Q: How does a binder grip a surface where oily and aromatic side chains, which favor burial, lie beside acidic ones, which need water or a polar partner? That is the problem at this site on a bacterial pyridoxamine 5'-phosphate oxidase-related FMN-binding protein.

The target sequence, possibly one domain of the protein, is: MIPKEILHAWQEREKAVVLTTVSSEGMPNSIWATCADIYDEKTVVVADNYFNKTKQNIQNGTLASVLFLTKQRKSYQFKGTVSYHTEGPYFDFMKAFNPAQLPGHGALAIHVQEAYSGADKLI

The starting design, an 82-residue minibinder, is: DLEEAMKLFRFMMSQFNPKPKYQQRIEELMEEAFRKNPSITKNDVIEVYRYLRELAKAVKEGDKKREEEALKEIEEAIKKLL

A: The binder's first helix lies against target Leu7, Gln11 and the stretch from Ile38 to Glu41. Its third helix meets target Asp37 and a helical patch from Pro89 to Phe97. All structures and outcomes here are computed, and none has been confirmed by experiment. Each candidate is compared with the parent sequence, meaning the best design so far.

Q: What does Gln15Trp + Arg50Leu do to the starting design?

A: It is predicted to bind far more weakly. Gln15, in the first helix, makes hydrogen bonds with target Leu7 and Gln11, while Arg50, in the third, rests on target Ala96. The candidate has no reliable bound position, and the two replacements cannot be judged separately.

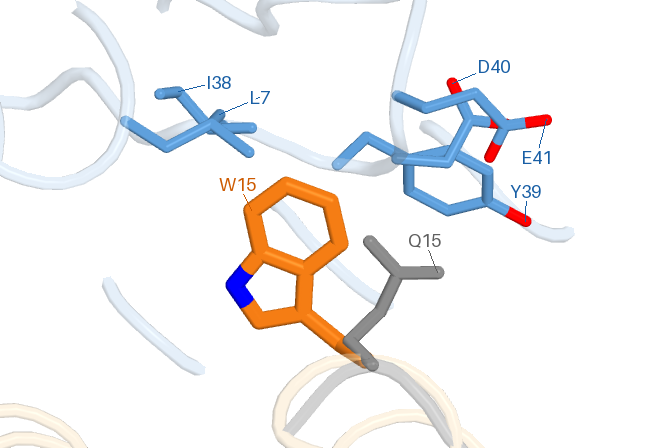
Gln15Trp near target Leu7 and Ile38 to Glu41, with the old binder overlaid on the new pose, the old side chain gray, the new orange and target residues blue. In every panel, a dashed line is a polar contact in that particular model; the text counts only contacts that most of the models share.

Q: What about Asp44Glu + Ile46Phe, both in the third helix?

A: That pair ranks far worse. Binder Asp44 has no steady contact, but Ile46 fits against target Pro89, Asp92 and Phe93. A phenyl ring may be too bulky there, although the new complex is too uncertain to show it.

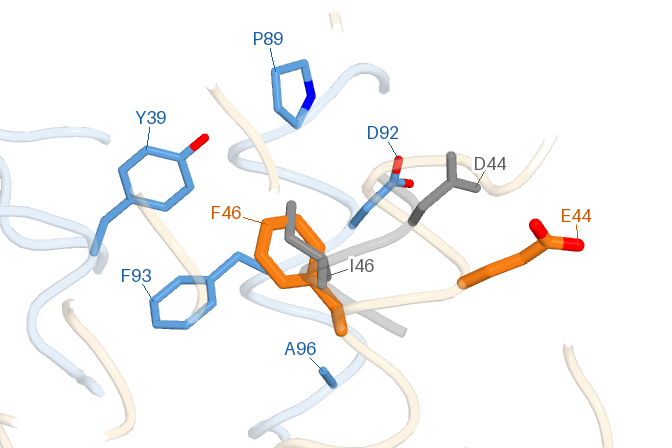
Asp44Glu + Ile46Phe beside target Tyr39, Pro89, Asp92, Phe93 and Ala96.

Q: And Phe11Met + Arg53Met?

A: Predicted affinity is much lower. Phe11, in the first helix, touches target Leu7, Ile38, Tyr39, Asp40 and Glu41. Arg53, in the third, forms a salt bridge with target Asp37 and leans on Phe97. Methionine supplies neither ring nor charge, and no dependable pose emerges.

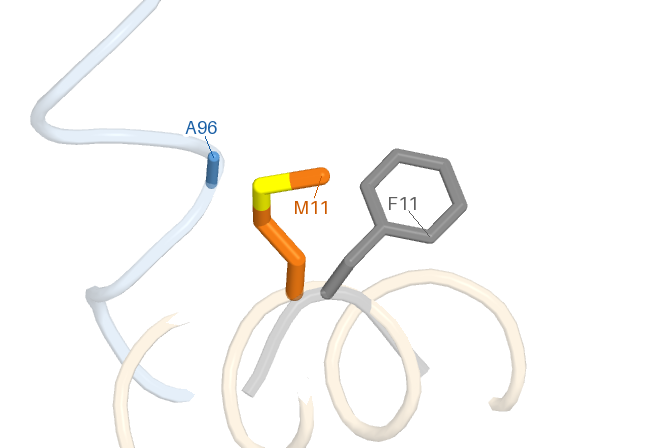
Phe11Met with target Ala96, the old binder laid over the new pose.

Q: How does Phe11Tyr fare by itself?

A: It scores far below the parent sequence. Phenylalanine's broad contact gives way to an unsettled placement, though only a hydroxyl is added. Perhaps that group lacks room or is costly to take out of water.

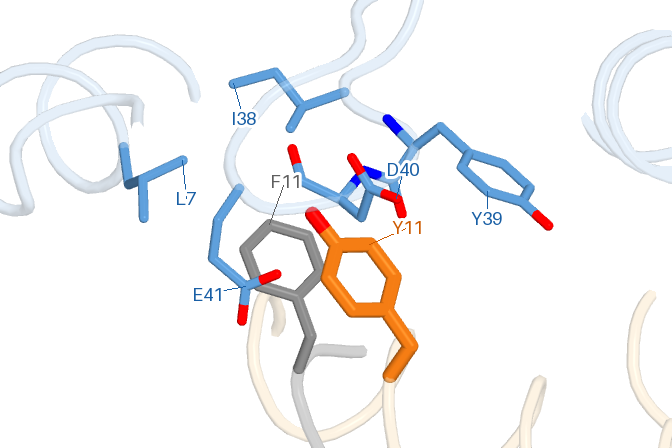
Phe11Tyr among target Leu7, Ile38, Tyr39, Asp40 and Glu41.

Q: What happens with Arg53Pro?

A: The candidate comes out far behind in the prediction, with no trustworthy pose. Proline cannot reproduce arginine's contacts with target Asp37 and Phe97. It also lacks the backbone hydrogen a helix needs, so the binder's own shape may suffer.

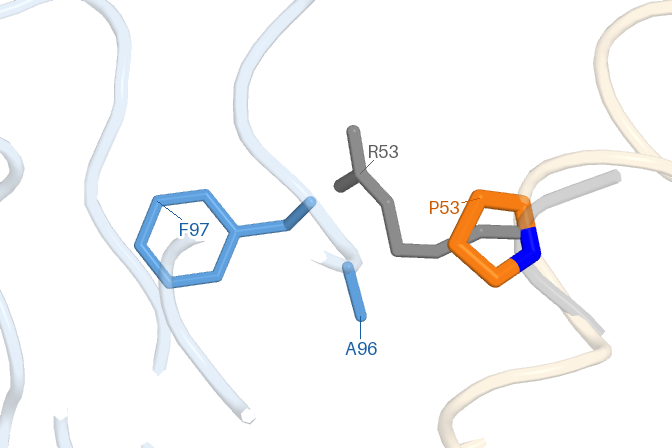
Arg53Pro near target Ala96 and Phe97, with the old binder superimposed.

Q: What of Met12Ile + Arg53Ile?

A: Modelled binding is much weaker. Met12, in the first helix, originally touches target Phe93, and Arg53 pairs with target Asp37; the new contacts are uncertain. Isoleucine is uncharged and branches near the backbone, so it may lack the reach of either residue.

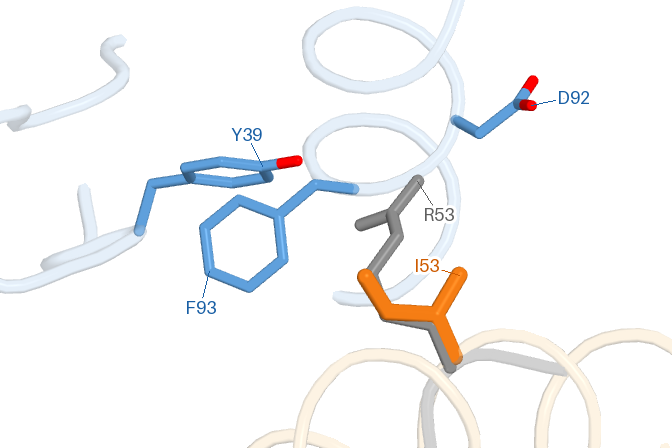
Arg53Ile with target Tyr39, Asp92 and Phe93, the old binder overlaid.

Q: How about Ile46Lys + Arg50Asn?

A: This ranks far worse and yields no convincing complex. Lysine brings charge to where isoleucine meets target Pro89 and Phe93, and asparagine may be too short to cover target Ala96. Either could be responsible.

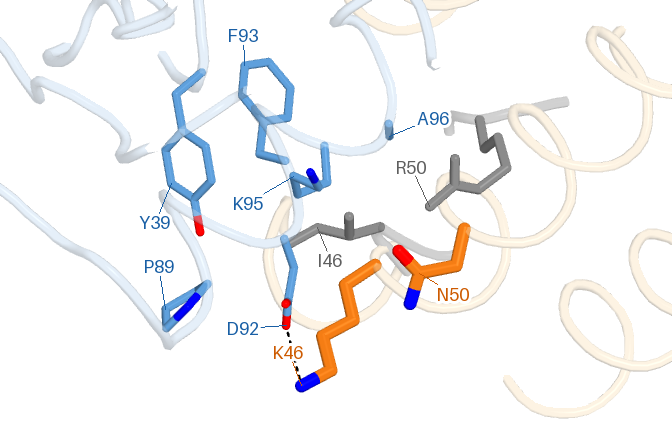
Ile46Lys + Arg50Asn facing target Tyr39, Pro89, Asp92, Phe93, Lys95 and Ala96.

Q: And Phe11Ala + Arg53Lys?

A: It falls far behind in the prediction, again without a settled pose. Lysine retains the charge that pairs with target Asp37, but alanine removes the ring lying against target Leu7 and Tyr39. The ring is a plausible cause, though this pair does not isolate it.

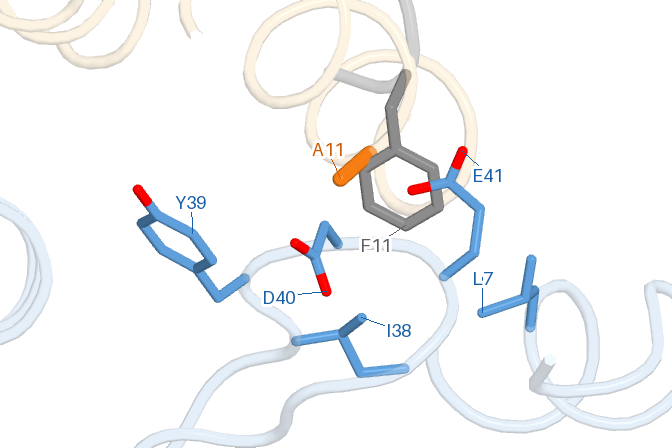
Phe11Ala beside target Leu7 and Ile38 to Glu41.

Q: What about Asn17Arg + Asn43Arg?

A: It is predicted to bind far more tightly and becomes the parent sequence. In a binder loop, Asn17 has no steady partner, whereas Arg17 reaches target His8. In the third helix, Asn43's hydrogen bond to target Asp92 becomes a salt bridge from Arg43, and neighboring Lys42 now touches target Pro89. A long, positive side chain suits that acid, but the gain belongs to both replacements together.

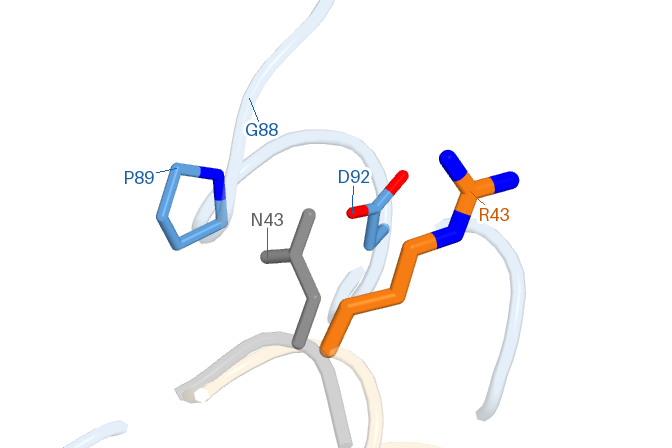
Asn43Arg with target Gly88, Pro89 and Asp92.

Q: From that parent sequence, what does Gln15Leu + Arg17Leu do?

A: Predicted affinity drops steeply, and the binder's placement becomes unreliable. Leucine's side chain cannot make Gln15's hydrogen bond to the backbone of target Leu7, and the arginine that meets target His8 is gone too. Their shares of the loss are unknown.

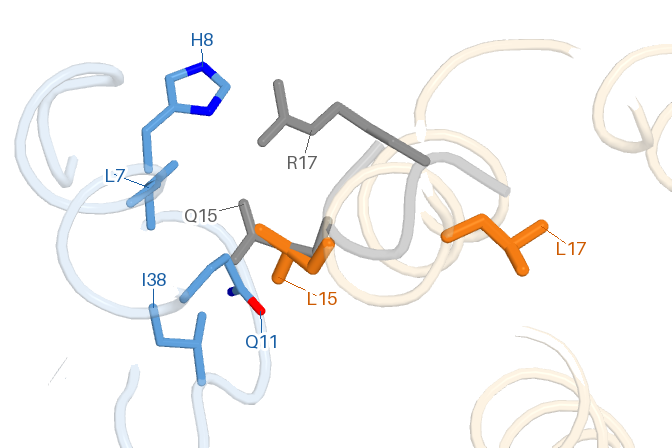
Gln15Leu + Arg17Leu near target Leu7, His8, Gln11 and Ile38.

Q: And Gln15Tyr?

A: It ranks better and is carried forward with both arginines. Where glutamine contacts target Leu7, tyrosine lies against target Trp10, Gln11 and Ile38, makes a backbone hydrogen bond with Gln11 and hydrogen-bonds to Asp37. A ring with a polar tip seems well matched to this mixed surface. The gain comes even though binder Met12 loses its contact with target Phe93, and Arg53 its salt bridge to target Asp37.

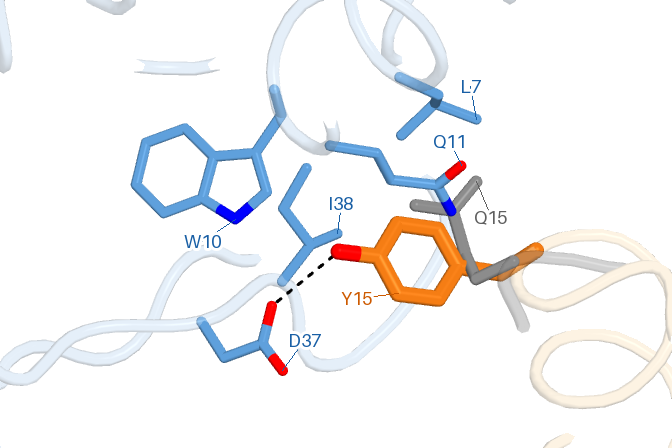
Gln15Tyr among target Leu7, Trp10, Gln11, Asp37 and Ile38.

Q: How does Arg43Lys compare?

A: It scores about level, so the parent sequence keeps arginine. Lysine still touches target Asp92 but shows no salt bridge. That suggests the bridge itself is dispensable here, at least when a long, positive side chain remains.

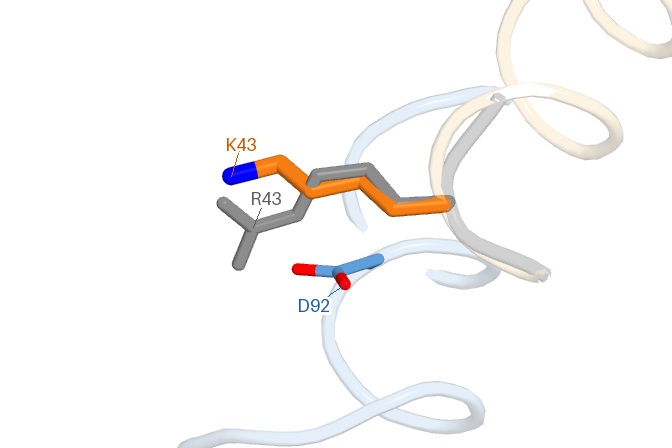
Arg43Lys next to target Asp92.

Q: What does Tyr15Ile do?

A: Binding is expected to be far weaker. Isoleucine touches target Leu7 and Gln11, but gives up tyrosine's hydrogen bonds and its contacts with target Trp10 and Ile38. A short, oily side chain apparently cannot span this part of the site.

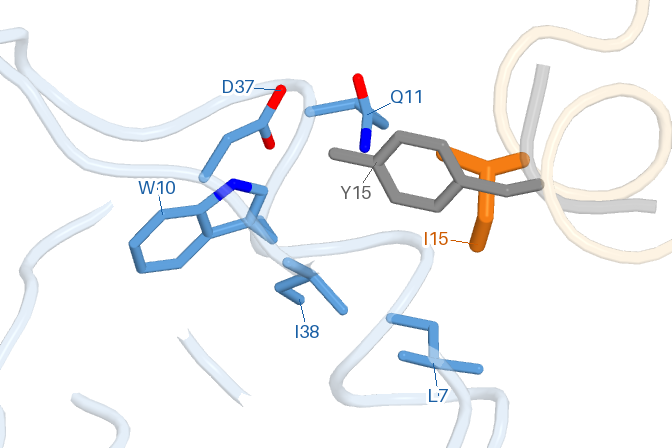
Tyr15Ile with target Leu7, Trp10, Gln11, Asp37 and Ile38.

Q: What about Phe11Ala alone?

A: It ranks far below the parent sequence, with no credible bound arrangement. Here the loss traces to one position. A methyl group presumably leaves empty the space that the ring fills between target Leu7 and the strand carrying Tyr39.

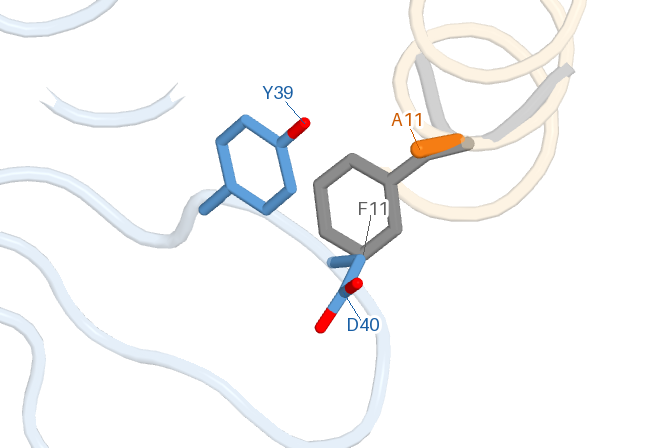
Phe11Ala near target Tyr39 and Asp40, with the old binder superimposed.

Q: And Ile46His + Tyr49Phe?

A: The prediction puts it far behind and leaves the pose unresolved. Tyr49, in the third helix, hydrogen-bonds to target Asp37 while lying on Phe93, Ala96 and Phe97; phenylalanine lacks the hydroxyl for that bond. Histidine puts a polar ring where Ile46 meets target Pro89 and Phe93. Either change, or both, may matter.

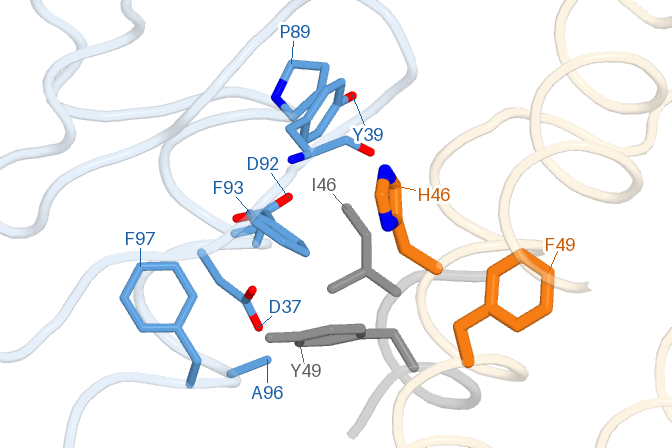
Ile46His + Tyr49Phe facing target Asp37, Tyr39, Pro89, Asp92, Phe93, Ala96 and Phe97.

Q: How does Phe11Tyr do in the current parent sequence?

A: Its predicted affinity is much lower. Tyrosine touches the same target residues as phenylalanine, Leu7 and Ile38 through Glu41, so the contacts do not explain the result. A poorly accommodated hydroxyl would fit the outcome in both backgrounds.

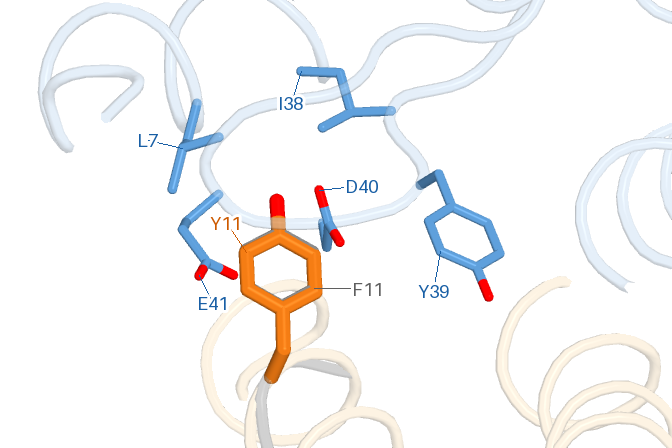
Phe11Tyr against target Leu7 and Ile38 to Glu41.

Q: What happens with Phe11Lys?

A: It scores far lower, and the binder finds no definite position. Target Asp40 and Glu41 might seem to invite a positive charge, but the ring also covers target Leu7, Ile38 and Tyr39. A flexible, charged chain is probably a poor substitute for that flat, nonpolar face.

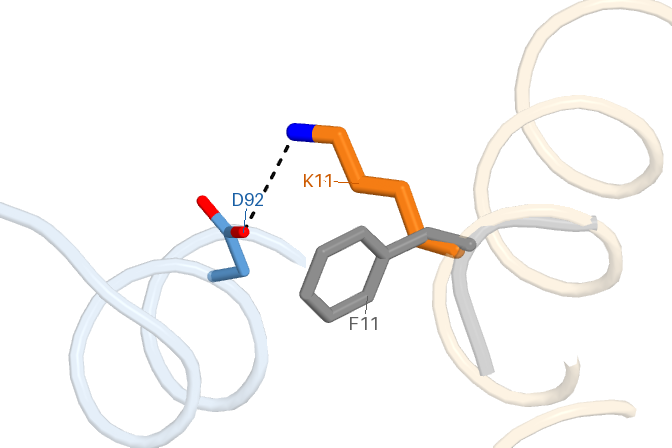
Phe11Lys with target Asp92, the old binder laid over the new pose.

Q: What about Tyr15Arg?

A: It is predicted to bind more weakly, though the drop is smaller than with isoleucine. Arginine forms a salt bridge with target Asp37 and hydrogen bonds to Gln11 and the backbone of Ile38, while binder Met12 regains target Phe93. These additions apparently fail to repay the lost ring packing against target Trp10, Gln11 and Ile38.

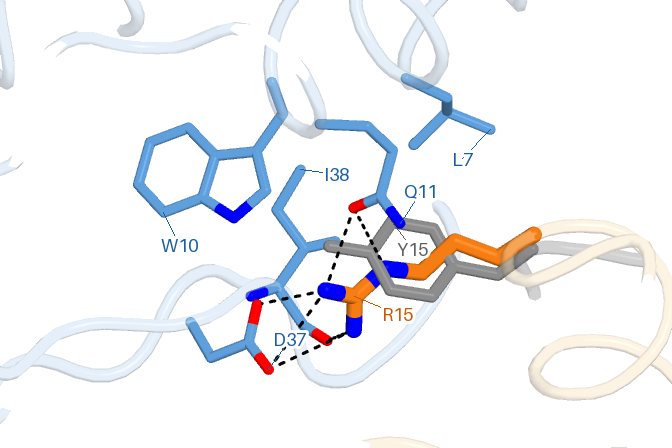
Tyr15Arg among target Leu7, Trp10, Gln11, Asp37 and Ile38.

Q: And Phe11His?

A: That candidate ranks far worse. Of phenylalanine's target contacts, histidine retains only Asp40, although binder Tyr15 now also rests against target Asp37. The smaller, more polar ring seems unable to cover the hydrophobic part of the patch.

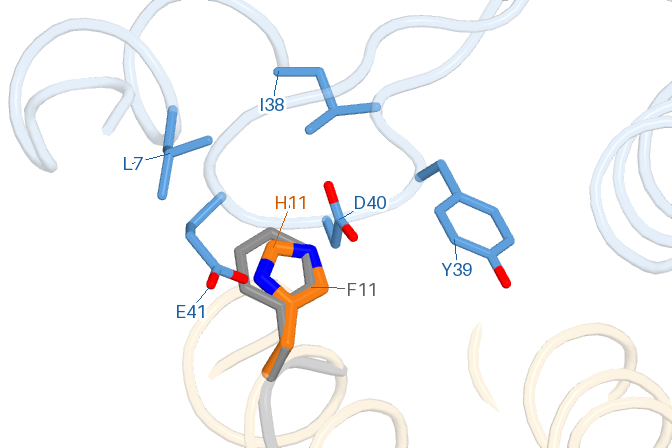
Phe11His beside target Leu7, Ile38, Tyr39, Asp40 and Glu41.

Q: Which design ranks best overall?

A: The one carrying Gln15Tyr + Asn17Arg + Asn43Arg. It is predicted to bind far more tightly than the starting design, and its interface is modelled with confidence.

Its sequence is: DLEEAMKLFRFMMSYFRPKPKYQQRIEELMEEAFRKNPSITKRDVIEVYRYLRELAKAVKEGDKKREEEALKEIEEAIKKLL

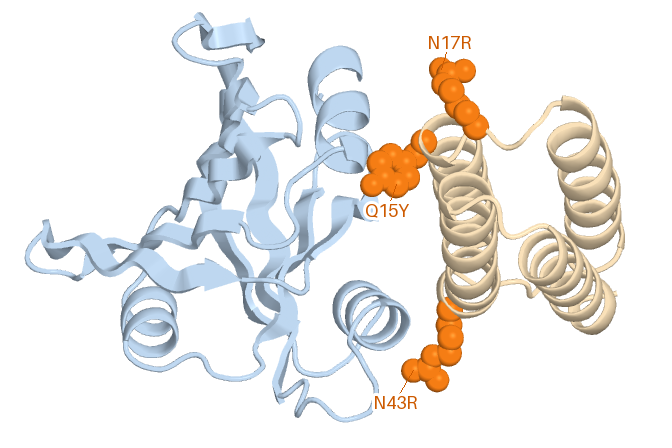
The whole final complex, with the target pale blue, the binder pale orange and side chains that differ from the start as orange spheres.

Q: So what does this target want from a binder?

A: On the first helix, the predictions favor phenylalanine at position 11, against target Leu7 and Ile38 to Glu41, with binder Leu8 alongside on target Tyr39. At position 15 they favor tyrosine, which combines packing near target Trp10 with a hydrogen bond to Asp37.

On the third helix, they accept arginine or lysine at position 43, beside target Asp92. The favored design also sets Lys42, Ile46, Tyr49, Arg50 and Arg53 along the target's helical patch, with hydrogen bonds from Tyr49 to target Asp37 and from Lys60 to the backbone of target Gln11. A compact hydrophobic residue at 46 and tyrosine at 49 look suitable, though that evidence comes from paired replacements, as does the case for arginine at loop position 17.

The predictions argue against shrinking position 11 or adding polarity there, against trading the ring at 15 for isoleucine or arginine, and against proline at 53. Overall they favor close nonpolar packing, with polar groups that reach the target's acids while leaving that packing intact.